# Mutating a nanobody against FlgA

The starting design is a 116-residue nanobody set against FlgA, a flagellar basal body P-ring formation protein from Roseobacteraceae. The structures and binding outcomes here come from calculation, not experiment.

Target: MIWRALLFLCLAYPAGAETIVAARTIRAHAIILPTDVTLSTAQMANGFGQAADVVGQEARVVLYAGRPILIDDIGPPAIVTRNQLVRVVFQGAGLSIATEARALERGAAGDRIRIMNLSSRATLFGQIQDDGTIKVHR

Starting design: QVQLVESGGGLVRTGGSLRLSCAASGSSISGFVVKWYRQAPGLQREWIATILPNGAAFYASSVEGRFTGSRENEETVYLYLNNLEPEDTAVYYCEVVSYSRREKYWGQGTQVTVSS

Co-folded model of the target and the binder:
């Protein structure tokens, strides 16, 4: 009984794999549009199986026509640009203190970037939050 | 933790319109990517729209031209459903992805029923 179940699982895998590929070349930092992608029967371990997971993301590198789009090739759209004024939140010891800084790097939510505190002129590292604030944890 | 609530569903006749809302309880979703899905009984969930923090929106071909996503304030993302057809009958869900927390959040869904 067990070997028959394993045999059926083995037969199922080769027939169903699809991956999202670039339908045309997409330049770095471009937002991926629905018309930029299509499904292919190619199998890719680090690819995407659904357009929903790719459309609206940002290309981190050039994505060449006909090539699979891989997990490391894309990411969230940048929401902070270089030199943008950002709100910085310091969190520690149950306290939350906010100030302004200038972003020194472009980045998306989840990225750690350099910022310059406008009051102290200190360079700090902080993580971009989903709302665009920068969290600095002591 | 983000708690999402979809609202605005209801019963409409063919050709009618509805406005769906996706909001987080007590939180801003201005920085979040918001995705809309729908699921009819017995079918798989279908992606229908993605709305970026900057307001840019992308649609599945099945709804393009009829549905419009928008961000009209920092708290709520809307999905305008126009020229509704019986095939649009489904529970509509919004999904929000927190990239800083590496988490996905869904609401409970809102029912849209289109009568012929």
């Amino acid at each position: 009984m067990i070997w028959r179940a394993l045999l059926f699982l083995c037969l199922a895998y080769p027939a169903g794999a699809e991956t999202i590929v670039a339908a045309r070349t997409i330049r770095a930092h471009a937002i991926i549009l629905p018309t930029d992608v299509t499904l292919s029967t190619a199998q890719m371990a680090n690819g995407f199986g659904q357009a929903a997971d790719v459309v609206g993301q940002e290309a981190r590198v050039v994505l060449y026509a006909g090539r699979p789009i891989l997990i490391d090739d894309i990411g969230p759209p940048a929401i902070v640009t270089r030199n943008q004024l950002v709100r910085v939140v310091f969190q520690g010891a149950g306290l939350s203190i906010a100030t302004e800084a200038r972003a020194l790097e472009r980045g998306a939510a989840g990225d750690r970037i350099r910022i310059m505190n406008l009051s102290s002129r200190a360079t700090l590292f902080g993580q971009i939050q989903d709302d665009g604030t920068i969290k600095v944890h002591r | 933790q983000v708690q999402l609530v979809e609202s605005g569903g209801g019963l409409v006749r063919t050709g009618g319109s509805l406005r769906l809302s996706c909001a987080a309880s007590g939180s801003s979703i201005s920085g979040f990517v918001v995705k809309w899905y729908r699921q009819a009984p017995g079918l798989q969930r279908e992606w229908i729209a993605t709305i970026l923090p900057n307001g840019a929106a992308f649609y599945a071909s099945s709804v393009e031209g009829r549905f419009t996503g928008s961000r009209e304030n920092e708290e709520t993302v809307y999905l305008y459903l126009n020229n509704l057809e019986p095939e649009d009958t489904a529970v509509y869900y919004c999904e929000v992805v927190s990239y800083s927390r590496r988490e996905k959040y869904w609401g409970q869904g809102t029912q849209v029923t289109v009568s012929s």

Numbering runs sequentially along each chain, without an antibody scheme. The binder's Phe58 (CDR2) covers the target's Ile31, Leu33, Pro34, Val55 and Gly56, while framework Trp47 lies against Ala52 and Val55. The binder's CDR1 and CDR3 both reach target Asp130.

Each candidate is compared with the parent sequence, the best design so far. Mutated residues always belong to the binder.

## K35H + S98G

Problem: Lys35 (CDR1) hydrogen-bonds to the backbone of target Ala52, and Ser98 (CDR3) to Asp130. How do histidine and glycine fare?

Solution: Computed binding goes down sharply, and no reliable pose emerges. Histidine is shorter than lysine and glycine has no hydroxyl, so either mutation could cost a hydrogen bond.

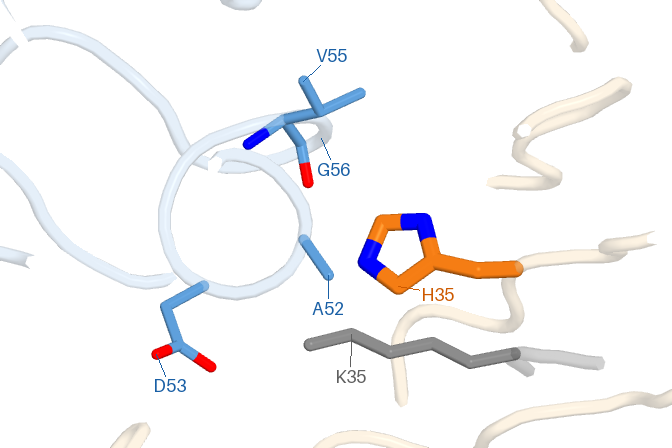
K35H near target Ala52 and Asp53, with the old side chain gray, the new one orange and target residues blue. Each close-up shows one of several predicted models, with close polar atoms joined by dashes; the text goes by what most predictions agree on, which may be fewer bonds.

## T50I

Problem: Thr50 (CDR2) just grazes target Val55. What does isoleucine do here?

Solution: Computed binding holds about level, and the parent stays. Ile50 rests against target Ala52 and Val55, and binder Pro53 reaches target Ile79, yet the added nonpolar contact brings no clear benefit.

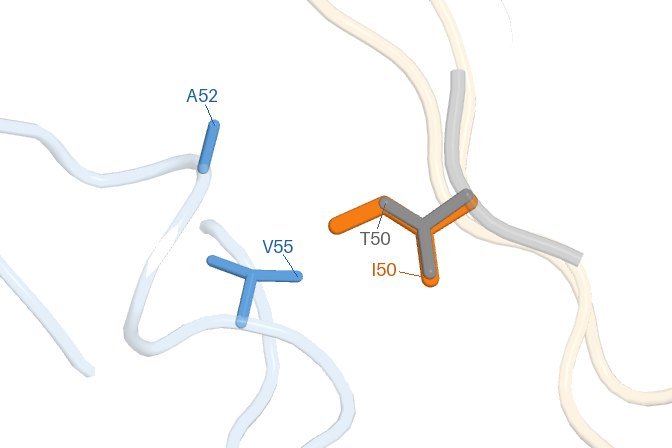
T50I beside target Ala52 and Val55.

## F32L + Y99Q

Problem: Phe32 (CDR1) leans on target Asp130. Tyr99 (CDR3) contacts Pro76 and Ala109, and its backbone hydrogen-bonds to Asp130. What follows when both rings go?

Solution: Computed binding goes up, making this the parent sequence. Leu32 keeps the Asp130 contact, while Gln99 retains only Pro76. Binder Gly31 gains a backbone hydrogen bond with Asp130, and binder Val33 and Leu52 meet target Pro77 and Ile31, respectively. Smaller side chains may let the loops settle closer, though neither mutation can be credited alone.

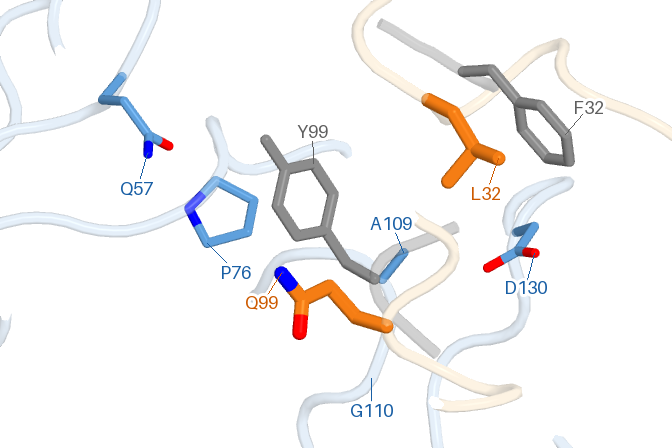
F32L + Y99Q with target Pro76, Ala109 and Asp130.

## L32F + S100D

Problem: Leu32 touches target Asp130, while Ser100 (CDR3) hydrogen-bonds to it and lies against Gln129. How do phenylalanine and aspartate compare?

Solution: Computed binding goes down. The pose shifts, neither new residue keeps a steady contact, and the contacts just gained by binder Gly31, Val33 and Leu52 disappear. Repulsion between Asp100 and target Asp130 is plausible, but the restored ring may contribute.

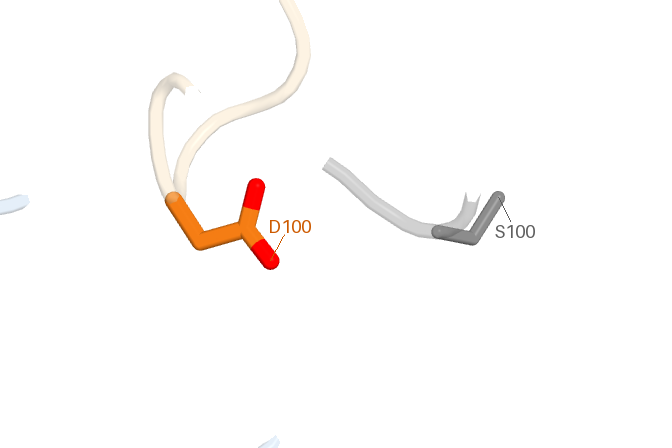
S100D, with the old binder laid onto the new pose and no target residue close enough to draw.

## S30R

Problem: Ser30 (CDR1) brushes target Asp130 and Asp131. What happens with a positive charge beside these acids?

Solution: There is little change in computed binding, so the parent stands. Arg30 contacts Asp131 and hydrogen-bonds to its backbone, without forming a salt bridge. Restraining a flexible side chain may offset the gain.

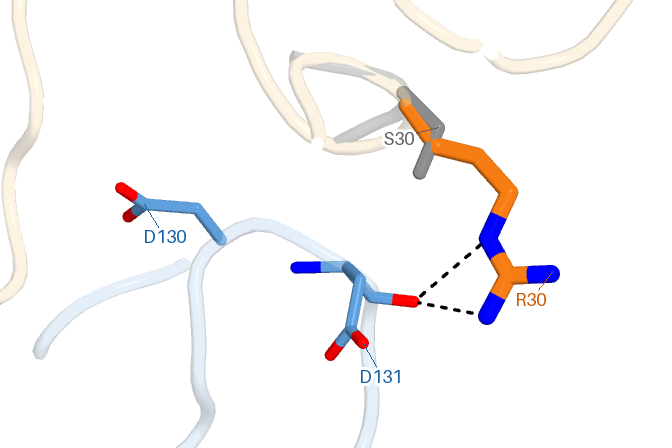
S30R near target Asp130 and Asp131.

## N54D + A56R + V97I

Problem: Asn54 and Ala56 (CDR2) and Val97 (CDR3) have no lasting contact with the target. What comes of mutating them together?

Solution: Computed binding goes up, and all three mutations carry forward. Arg56 reaches target Ile31, where its hydrocarbon stem may extend the nonpolar interface. Asp54 and Ile97 still lack steady contacts, and each mutation's share is unknown.

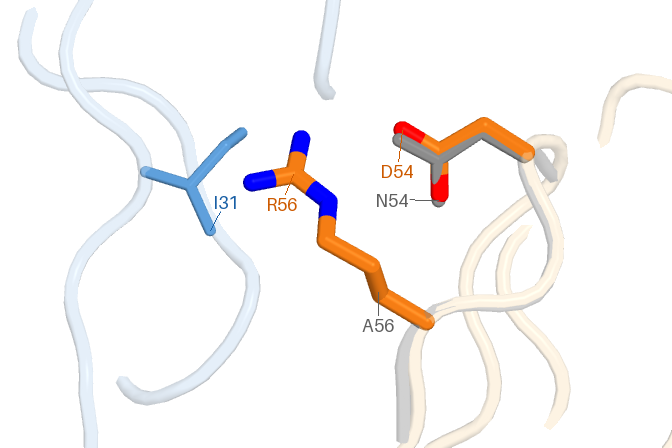
A56R + N54D near target Ile31.

## V34A

Problem: Val34 (CDR1) makes no steady contact with the target. What does trimming it do?

Solution: Up goes computed binding, and this candidate becomes the parent. Ala34 also stays clear of the target. Binder Trp47 gains contact with Val55, but Gly31 loses its bond to Asp130, Val33 leaves Pro77, and Lys35 loses a salt bridge with Asp53. The contacts do not explain the improvement; a change in loop seating might.

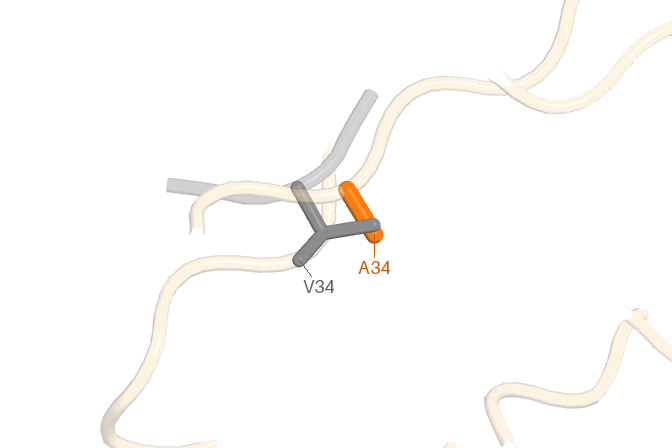
V34A, with no target residue close enough to draw.

## F58Y + S98Q

Problem: Phe58 covers the target patch from Ile31 to Gly56, and Ser98 hydrogen-bonds to Asp130. How do tyrosine and glutamine fit?

Solution: Computed binding goes far down. Tyr58 keeps most of the patch but loses Gly56. Gln98 still bonds to Asp130, yet the backbone bond from binder Gln99 to that residue is lost. The longer side chain may displace CDR3, although tyrosine's hydroxyl could also be responsible.

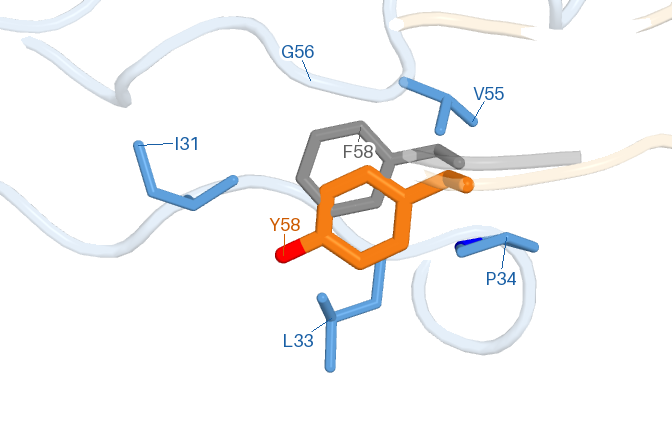
F58Y against target Ile31, Leu33, Pro34, Val55 and Gly56.

## F58L + S98N

Problem: With Phe58 on its nonpolar patch and Ser98 bonded to target Asp130, what do leucine and asparagine offer?

Solution: The result is a large drop in computed binding. Leu58 misses target Ile31 and Gly56, and Asn98 only skims Asp130. Binder Gln99 and Ser100 lose their backbone bonds to Asp130, and Ser100 leaves Gln129. Both regions appear to loosen, so the cause may be shared.

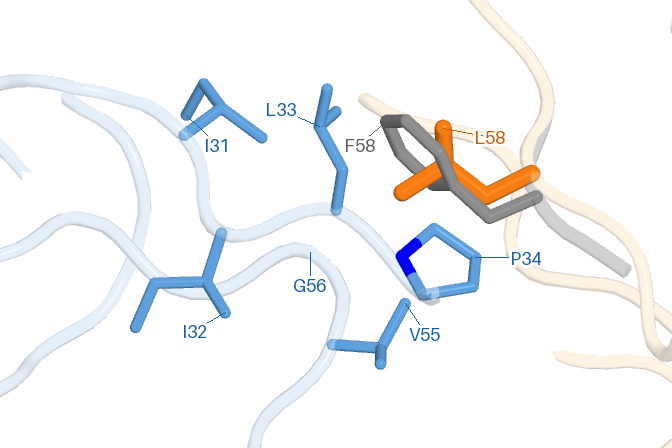
F58L with target Ile31, Leu33, Pro34, Val55 and Gly56.

## S98T

Problem: Ser98 hydrogen-bonds to target Asp130. What happens with threonine, which keeps the hydroxyl and adds a methyl?

Solution: Computed binding goes down steeply. The pose shifts and Thr98 hardly reaches Asp130. Binder Gly31, Val33 and Leu52 regain contacts, but Gln99 loses its backbone bond, Trp47 leaves target Val55, and Phe58 leaves Gly56. This position probably needs a precisely placed hydroxyl with little bulk around it.

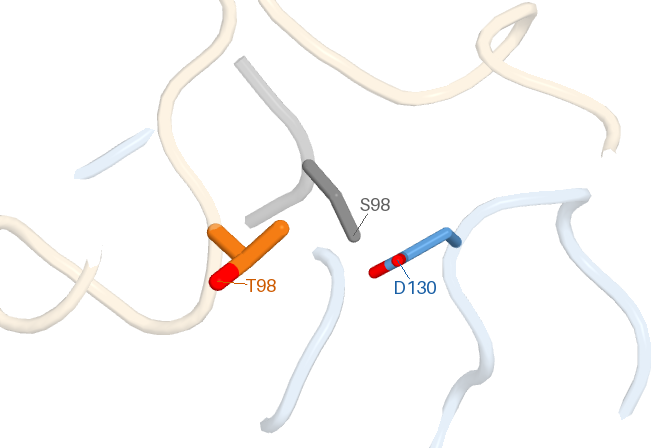
S98T beside target Asp130.

## R56Y + S100E + R101K

Problem: Arg56 now only grazes target Ile31. In CDR3, Ser100 contacts Gln129 and bonds to Asp130 through side chain and backbone, while Arg101 brushes Asp130. How does this combination fare?

Solution: Computed binding goes down by a wide margin. Tyr56 skims target Leu33, Lys101 has no steady partner, and binder Phe58 loses target Ile31. Glu100 bonds to the backbone of Asp130 but brings like charges together, a likely penalty that this candidate does not isolate.

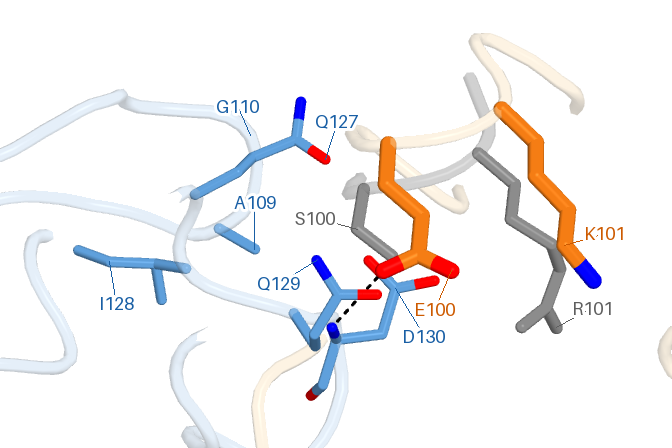
S100E + R101K near target Gln129 and Asp130.

## S98D

Problem: Ser98 offers its hydroxyl to target Asp130. What does aspartate do in its place?

Solution: A steep fall in computed binding follows, with no dependable pose. A hydrogen-bond donor has become a negative charge, which Asp130 probably repels.

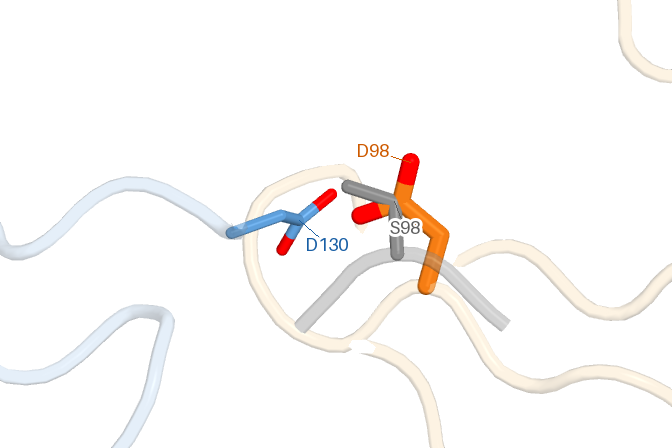
S98D beside target Asp130.

## L52F + S98G + S100Y

Problem: Leu52 (CDR2) lightly touches target Gly56 and Pro77, while Ser98 and Ser100 bond to Asp130. What results from two rings and a glycine?

Solution: Computed binding goes down heavily, and the binder cannot be placed with confidence. Losing both serine hydroxyls is a plausible cause, as is crowding by the rings.

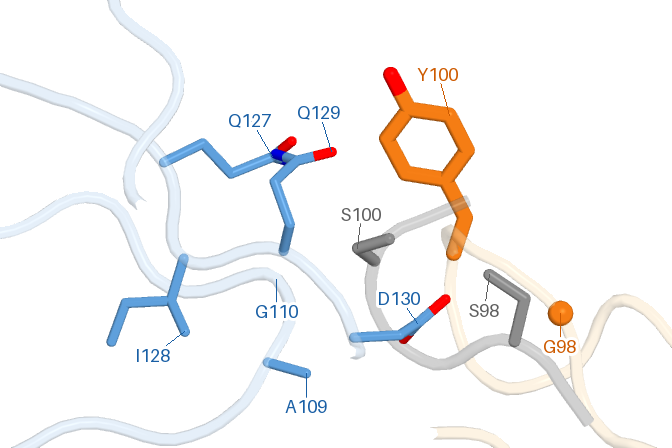
S100Y + S98G near target Gln129 and Asp130, with the variant laid onto the earlier design's pose.

## F58A

Problem: Phe58 spans target Ile31, Leu33, Pro34, Val55 and Gly56. What changes with only a methyl there?

Solution: This single mutation sends computed binding far down and leaves the pose uncertain. Alanine presumably cannot cover the patch, suggesting that burying the ring anchors the binder.

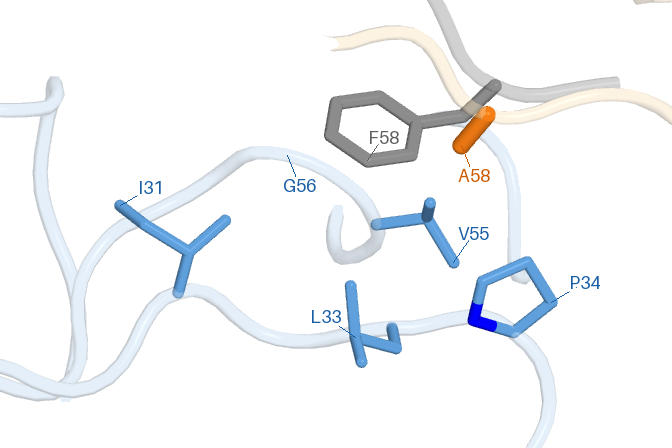
F58A facing target Ile31, Leu33, Pro34, Val55 and Gly56.

## G31T + L32F + S100Q

Problem: Gly31 (CDR1) grazes target Asp130, Leu32 rests on it, and Ser100 bonds to it beside Gln129. How do larger residues fit?

Solution: Computed binding goes down markedly. Thr31 contacts Asp130 and Gln100 hydrogen-bonds to both Gln129 and Asp130, but Phe32 scarcely touches the target. Binder Gln99 loses its Ala109 contact and its backbone bond to Asp130. The combined bulk may unseat CDR3 despite the new bonds.

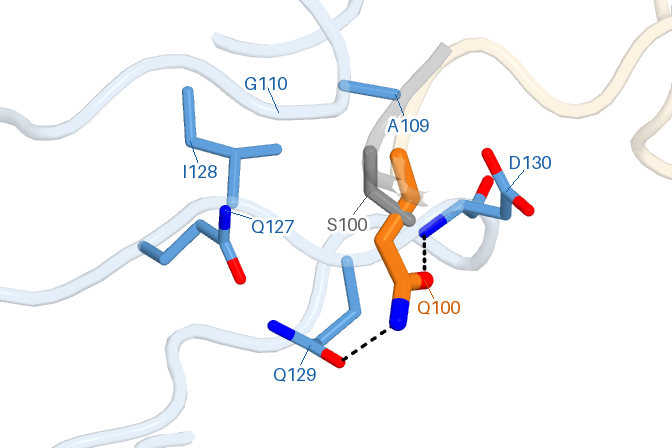
S100Q near target Gln129 and Asp130.

## Q99Y + K104R

Problem: In the current parent, Gln99 contacts target Pro76 and Ala109, and its backbone bonds to Asp130. Lys104 (CDR3) has no steady contact. What do tyrosine and arginine change?

Solution: Computed binding stays about the same, as the parent is kept. Tyr99 makes the same contacts as glutamine, Arg104 finds no partner, and binder Leu52 gains target Pro77. Position 99 seems to accept either side chain, perhaps because its hydrogen bond comes from the backbone.

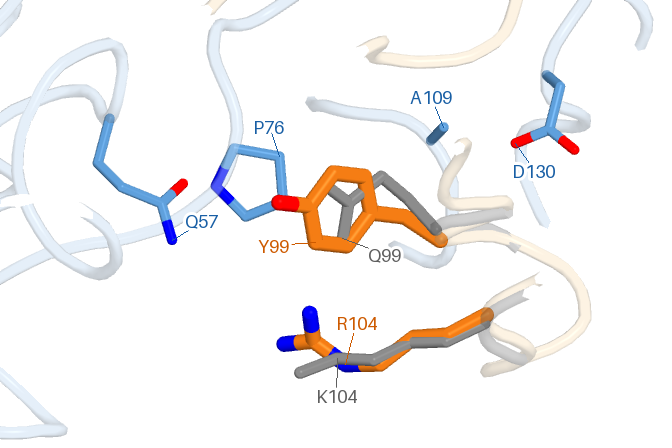
Q99Y + K104R with target Pro76, Ala109 and Asp130.

## What this target wants

The best design is the V34A candidate, which carries F32L + V34A + N54D + A56R + V97I + Y99Q. Its computed binding is far above that of the start, and its interface is predicted with confidence.

Final design: QVQLVESGGGLVRTGGSLRLSCAASGSSISGLVAKWYRQAPGLQREWIATILPDGRAFYASSVEGRFTGSRENEETVYLYLNNLEPEDTAVYYCEVISQSRREKYWGQGTQVTVSS

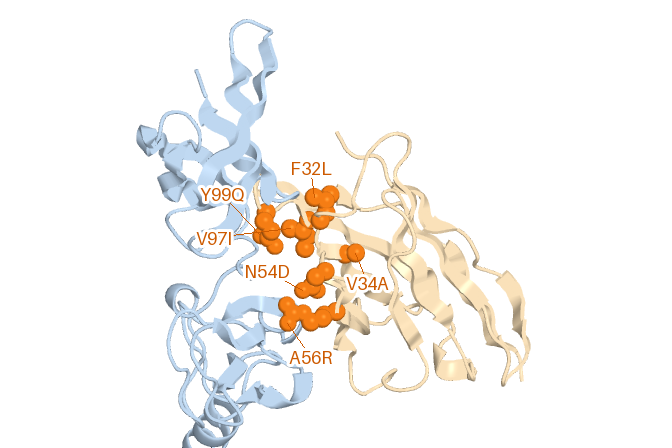
The whole final complex, with the target pale blue, the binder pale orange and side chains that differ from the start as orange spheres.

The predictions favor a binder that holds two regions. On the target's patch of Ile31, Leu33, Pro34, Val55 and Gly56, they favor a broad nonpolar ring, binder Phe58. Nearby, Trp47 covers target Ala52 and Val55, and Lys35 bonds to the Ala52 backbone.

Around target Asp130, they favor small, neutral hydrogen-bond donors, binder Ser98 and Ser100, with Leu32 alongside and the backbone of position 99 bonded in place. Glutamine or tyrosine suits 99, and alanine is preferred to valine at 34. The evidence is firmest for Ser98 and Phe58, since Leu32, Lys35 and Ser100 change only in combinations.

The predictions argue against shrinking Phe58, enlarging either serine or placing acids beside Asp130. Extra contacts from binder positions 30 and 50 bring no clear computed gain.